# Nanobody variants against a Streptomyces DUF4240 protein

The target is a DUF4240 domain-containing protein from an unclassified Streptomyces: MDTDTFWHLVDTARATDAPLHEALSDLLAAGGTEKILAFHDRFDRLDTAIGRWDIWAAAYLIGGGCSDDRFMDFKAGLIALGQAWYKRAAHCPDSLAEHPDIRHALATGIEEAVFYEEMGYVAPALYGRITGDEDGFYPALDHYRAQHGETDGPSHDMGEDFDFDDAQEMHRRLPHLAALYLKGMQQ

The starting nanobody, numbered sequentially along its chain, is: EVQLVESGGRLVRTGGSLRLSCAASGRTDDVSVKGWFRQAPGKEREVVAAIFPHLRGRWHADFVKGRFTISRDNAKNTVYLQMNSLKPEDTAVYYCAAQDGYRLRRDEFTYWGQGTQVTVSS

Predicted complex (target, then binder):
Amino acid sequence: MDTDTFWHLVDTARATDAPLHEALSDLLAAGGTEKILAFHDRFDRLDTAIGRWDIWAAAYLIGGGCSDDRFMDFKAGLIALGQAWYKRAAHCPDSLAEHPDIRHALATGIEEAVFYEEMGYVAPALYGRITGDEDGFYPALDHYRAQHGETDGPSHDMGEDFDFDDAQEMHRRLPHLAALYLKGMQQ
Amino acid sequence: EVQLVESGGRLVRTGGSLRLSCAASGRTDDVSVKGWFRQAPGKEREVVAAIFPHLRGRWHADFVKGRFTISRDNAKNTVYLQMNSLKPEDTAVYYCAAQDGYRLRRDEFTYWGQGTQVTVSS
């Protein structure tokens, strides 16, 4: 699935009143298993492109800690924000300090912004529902990739690692997010 | 517990290629990072490449970028290091290592293989 088609599906689903993952599931269901696999192949490429330490550090600030499994939910959430915010965050994760969802979460004190587990499961869950065999999803995806001449491209550079528990490093690398989330840790 | 066993180290000529393998066993889902380190004689152990299985993330040190590629085979619980355009300065014992953290510092890695010797002749 090309990038423009992918983001059109996401933007169409975002324009509905339904939860994004449900709206995406409904849009993909009409296209059959080939469209589901094509969608997830693009999703995986976008996910891999943002698998960096600086983006993980942003997830760590926003989530009050972040395992690698929770980081998968954060990256799925970044894709769910739509193309414009995905590109801004991919370029500069500190820019998330300006996102309305971040501002809302901070004002209410209740939710982890961005993290979106269900977004990562849209394709495998729908595939399982349509075929009766969710365990068949990843083998089918491997077959799809082989047939379309699309293999995993070069690994995305993780960037420079740093200690997410070092407040000085977090302020240096993610100054606007750190200012929002580390106020209680400066003591 | 995670057990790591390296293989594939040998003598090769400058400009040659070699693939190292690291077979993992035990509770392999408990680790978030698998990596390759190397230690040349008289030098400190240094990180070469790493893979983040759960994130599908990969990392390569600048001194090997474009020449070495880390990869995995999930079905075999095996991590590979494809080494191309080998130079005499790549001569070292190569170690497979793993951890459940995220930092690529030697002291953060808790599981280690016994090492495999790579020798690059001029």

All structures and binding outcomes here are computed predictions, not measurements.

## Trial 1: F52M

Is the F52M variant predicted to bind worse than the start? Yes, far worse. In CDR2, binder F52 rests against target W53, W56 and M158. The methionine variant cannot be placed reliably, so its contacts are unknown, but a flexible chain probably fits the tryptophans less well than a flat ring. The start remains the running best.

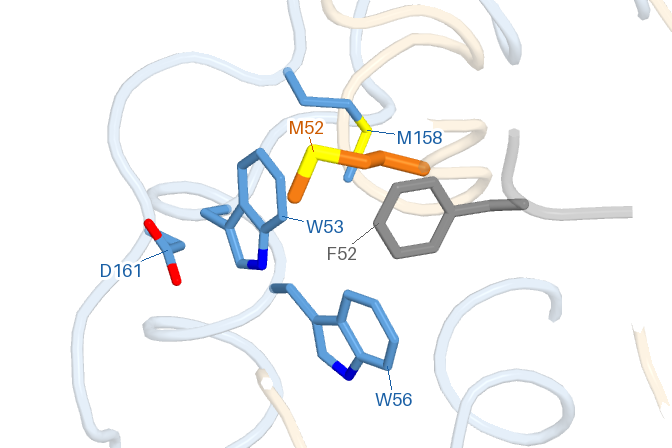
F52M overlaid on the earlier pose, with the old side chain gray, the new one orange and target W53, W56 and M158 blue. In every panel, a dashed line is a polar contact in that particular model; the text counts only contacts that most of the models share.

## Trial 2: L104N

Would L104N make a stronger or a weaker predicted binder? Much weaker, it seems. Binder L104, in CDR3, touches target W53 and forms a backbone hydrogen bond to target D161. No dependable pose emerges with asparagine, whose polar amide is presumably a poor cover for the tryptophan.

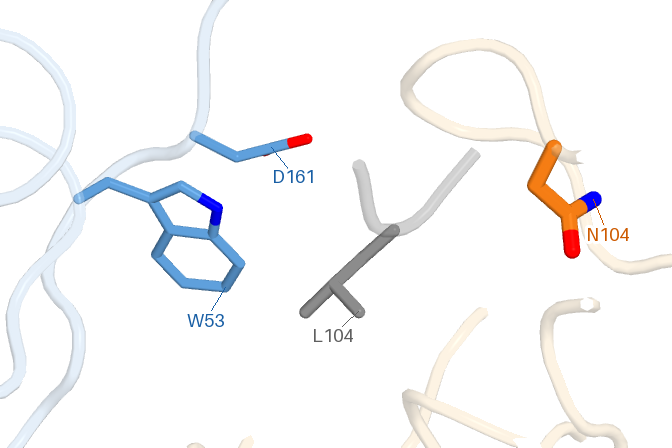
L104N overlaid on the earlier pose, beside target W53 and D161.

## Trial 3: W59M

Tighter or looser predicted binding after W59M? Far looser. Binder W59, in CDR2, also lies against target W53. Methionine keeps the position hydrophobic, yet the binding arrangement becomes uncertain, suggesting that the broad ring matters.

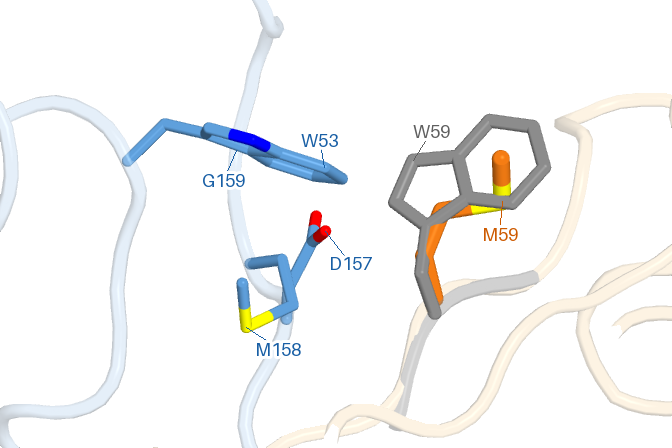
W59M overlaid on the earlier pose, near target W53 and M158.

## Trial 4: R58G/L104I

Is R58G/L104I a good or a bad idea for binding? A bad one; predicted binding drops sharply, with no clear pose. Beforehand, binder R58 in CDR2 touches target S155, and binder L104 touches target W53. Glycine may loosen the loop, or isoleucine's branching may fit badly, but neither replacement can be blamed alone.

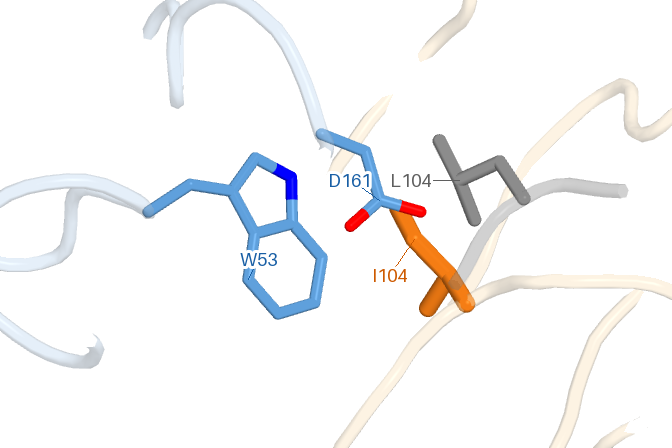
The L104I replacement, with target W53 and D161.

## Trial 5: L55V

Is the L55V variant expected to bind worse? Yes, much worse. Binder L55, in CDR2, nestles against target W56 and F71. The valine variant has no trustworthy placement; its shorter side chain may fail to reach these rings.

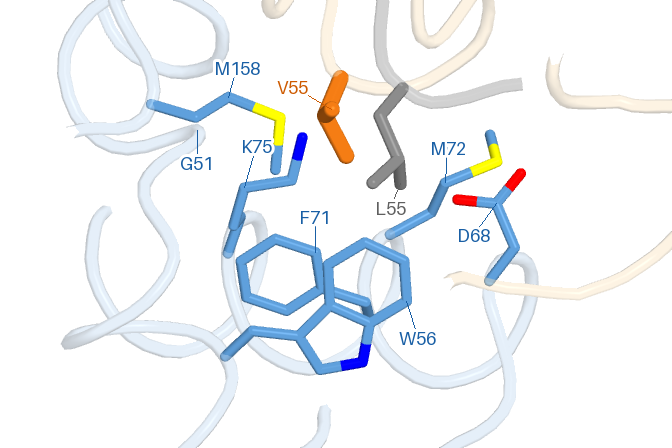
L55V among target W56, D68, F71 and M72.

## Trial 6: F52Y

Would F52Y be a stronger or a weaker candidate for binding? Weaker, the prediction suggests, though the loss is smaller than with methionine. The pose is again unresolved. Keeping a ring beside target W53, W56 and M158 plausibly helps, while the added hydroxyl may be unwelcome in that largely nonpolar patch.

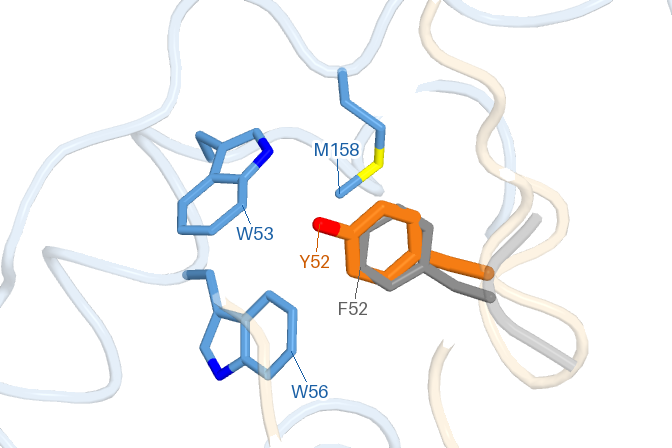
F52Y with target W53, W56 and M158.

## Trial 7: R56L

Does modelled binding tighten or loosen after R56L? It loosens greatly. Binder R56, in CDR2, forms a salt bridge with target D44. Leucine cannot pair with a carboxylate, which may be why the variant finds no convincing pose.

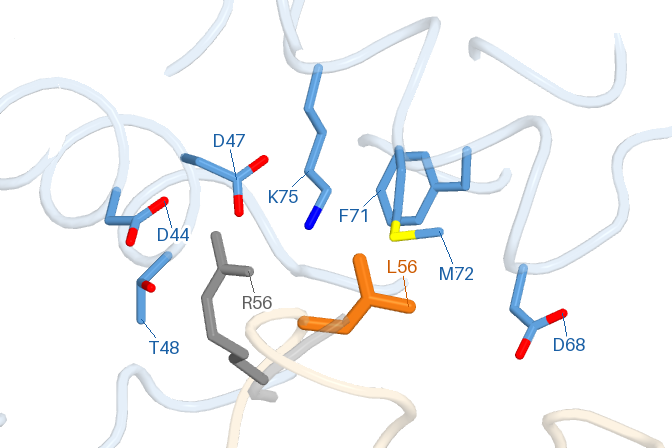
R56L overlaid on the earlier pose, near target D44, D47 and T48.

## Trial 8: S32E/R56K

S32E/R56K: good idea or bad idea for binding? Bad idea; computed binding falls steeply, and the new contacts are uncertain. In the running best, CDR1 residue S32 touches target D68, and binder R56 pairs with target D44. Glutamate could repel the first aspartate, and lysine could reach the second poorly; the effects cannot be separated.

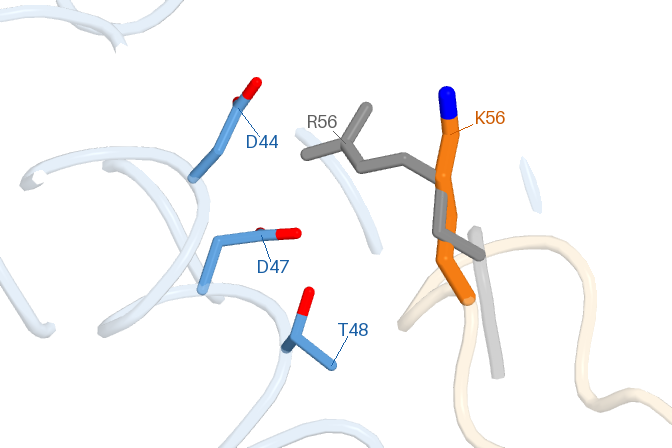
R56K overlaid on the earlier pose, beside target D44, D47 and T48.

## Trial 9: L55D

Is L55D predicted to make binding worse? Yes, far worse, leaving no reliable pose. Aspartate brings a charge to where leucine meets target W56 and F71. Together with the valine result, this suggests that the site needs both nonpolar character and reach.

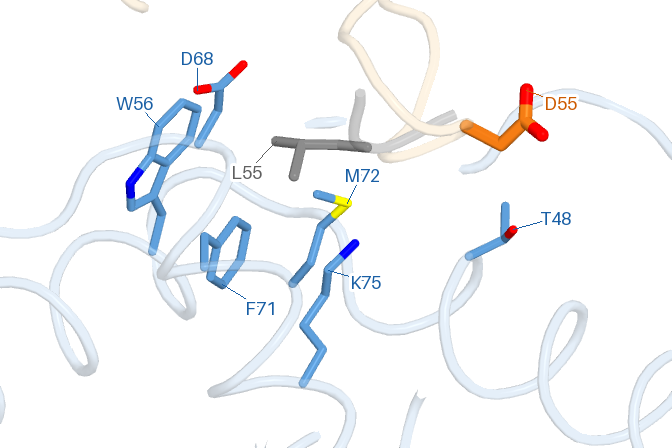
L55D overlaid on the earlier pose, near target W56, D68 and F71.

## Trial 10: D30S/Y102F

Would D30S/Y102F be a stronger or a weaker predicted binder? Neither; it seems about equivalent, so the start stays the running best. Binder position 30, in CDR1, makes no steady contact either way. In CDR3, F102 keeps tyrosine's packing against target W56 and F164 and adds target Y60, but loses the hydrogen bonds to target W53 and the F164 backbone.

Binder R103 trades its packing and salt bridge with target D163 for a hydrogen bond to target Y60, while binder L55 and W59 gain contacts with target M72 and D161, respectively. Gains and losses may roughly cancel.

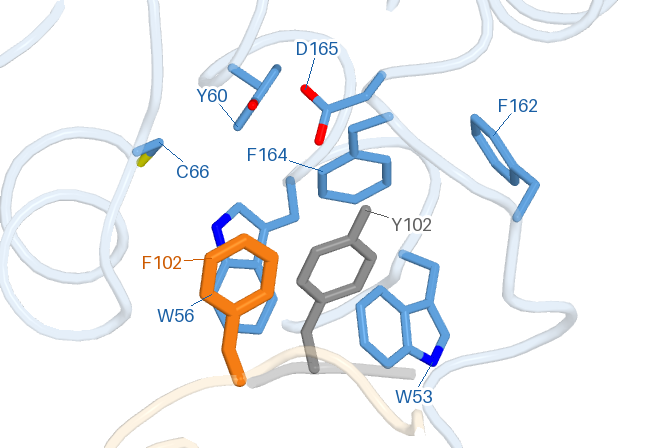
Y102F among target W53, W56, Y60 and F164.

## Trial 11: W59A

Tighter or looser binding after W59A? Much looser, by prediction, and without a settled pose. Alanine removes the ring that meets target W53. Since methionine also fares badly, a large aromatic surface is probably what this position supplies.

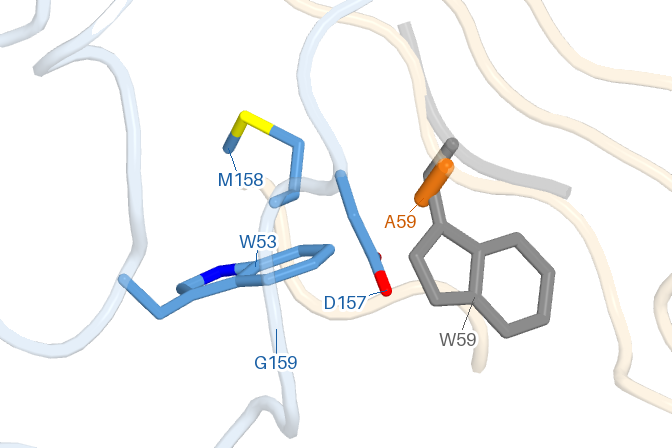
W59A overlaid on the earlier pose, near target W53 and M158.

## Trial 12: Y102V

Is Y102V a good or a bad idea for binding? Bad; predicted affinity plunges, and the variant cannot be positioned with confidence. Valine is probably too small to span target W56 and F164. Phenylalanine is tolerated in trial 10, so the ring appears to matter more than the hydroxyl.

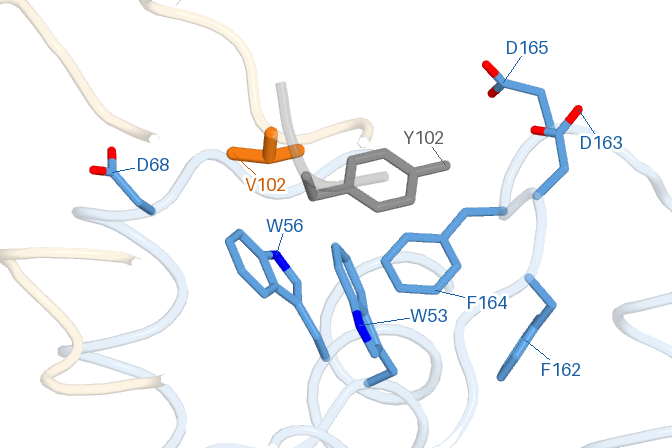
Y102V with target W53, W56 and F164.

## Trial 13: R58T

Is the R58T variant predicted to bind worse? No, far better. Binder T58 keeps arginine's contact with target S155, and its backbone now hydrogen-bonds to the backbones of target H156 and M158. A compact, beta-branched residue may favor an extended shape that pairs with this target loop. R58T is carried forward as the running best.

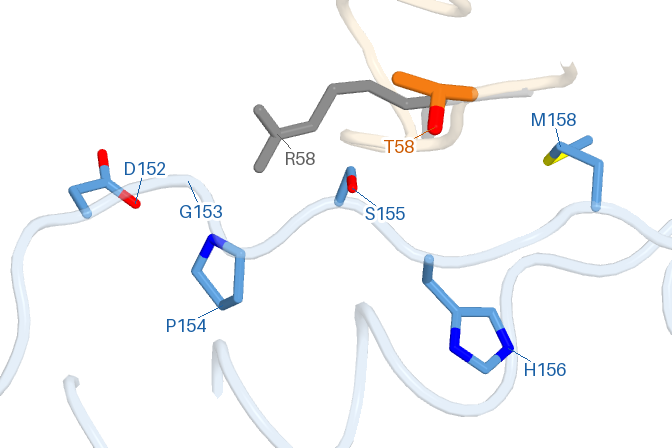
R58T alongside target S155, H156 and M158.

## Trial 14: H54Y

Would adding H54Y give a stronger or a weaker candidate? Weaker, according to the prediction. Binder H54, in CDR2, touches and hydrogen-bonds to target D68, whereas tyrosine only grazes target D68, D69 and M72, perhaps being too long to make that bond.

Binder W59 shifts from target W53 to D161, binder Y102 loses its backbone hydrogen bond to target W53, and binder R103 leaves target F162. A new backbone bond between binder R56 and target H156 apparently cannot compensate.

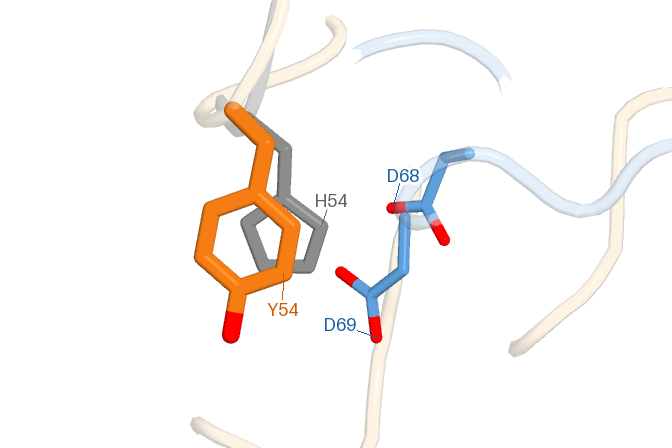
H54Y beside target D68 and D69.

## Trial 15: H54R/G57L

Tighter or looser predicted binding after H54R/G57L? Tighter. Binder R54 exchanges histidine's contacts with target D68 for salt bridges to target D68 and D69. In the same CDR, G57 only brushes target H156 and M158, whereas L57 packs against both and against target T48 and G51. Binder L55 also gains contact with target D68.

Charge pairing, filled space or both could explain the gain. Both replacements join R58T in the running best.

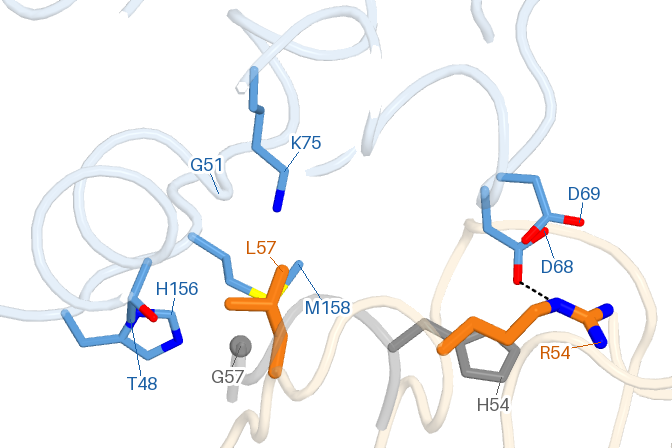
H54R/G57L with target T48, G51, D68, D69, H156 and M158.

## Trial 16: R54N

R54N: good idea or bad idea for binding? Good idea; predicted affinity rises. Binder N54 gives up the salt bridges, instead touching and hydrogen-bonding to target D68, much as histidine does. Binder framework residue H60 gains a hydrogen bond to target S155.

A compact donor may fit this acidic helix better than arginine or tyrosine, which hints, without proof, that L57 drives the previous gain. N54 is kept.

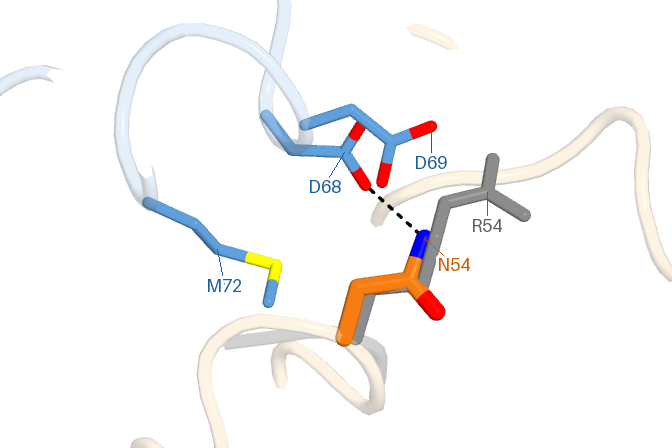
R54N beside target D68, D69 and M72.

## What the target wants from a binder

The overall best carries H54N/G57L/R58T, has a confidently modelled interface and is predicted to bind far better than the start: EVQLVESGGRLVRTGGSLRLSCAASGRTDDVSVKGWFRQAPGKEREVVAAIFPNLRLTWHADFVKGRFTISRDNAKNTVYLQMNSLKPEDTAVYYCAAQDGYRLRRDEFTYWGQGTQVTVSS

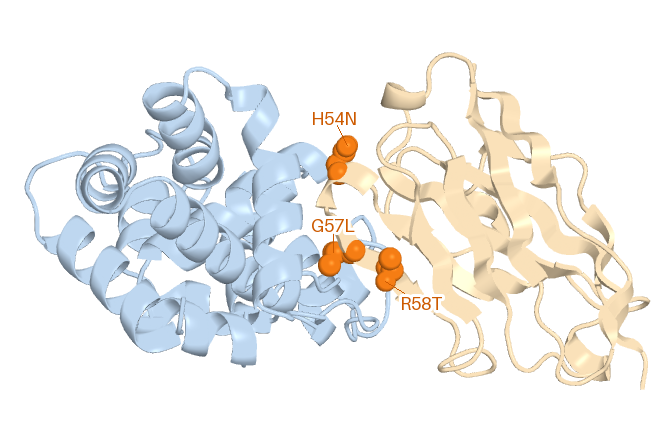
The final complex, with the target pale blue, the binder pale orange and side chains that differ from the start as orange spheres.

The predictions favor a hydrophobic core over target W53, W56, F71, M158 and F164. The binder supplies it with phenylalanine at 52, tryptophan at 59, an aromatic ring at 102 and leucines at 55 and 104, while leucine at 57 extends it toward target T48.

Around that core, they favor threonine at binder position 58 and a compact hydrogen-bond donor at 54, facing target D68. Binder R103 ends up paired with target D161. Arginine is the safer choice at binder position 56, although neither its salt bridge nor the backbone bonds of T58 appear among the final contacts.

They disfavor removing the core's rings, shortening binder L55, putting polar groups at binder positions 52, 55 or 104, and placing tyrosine at 54.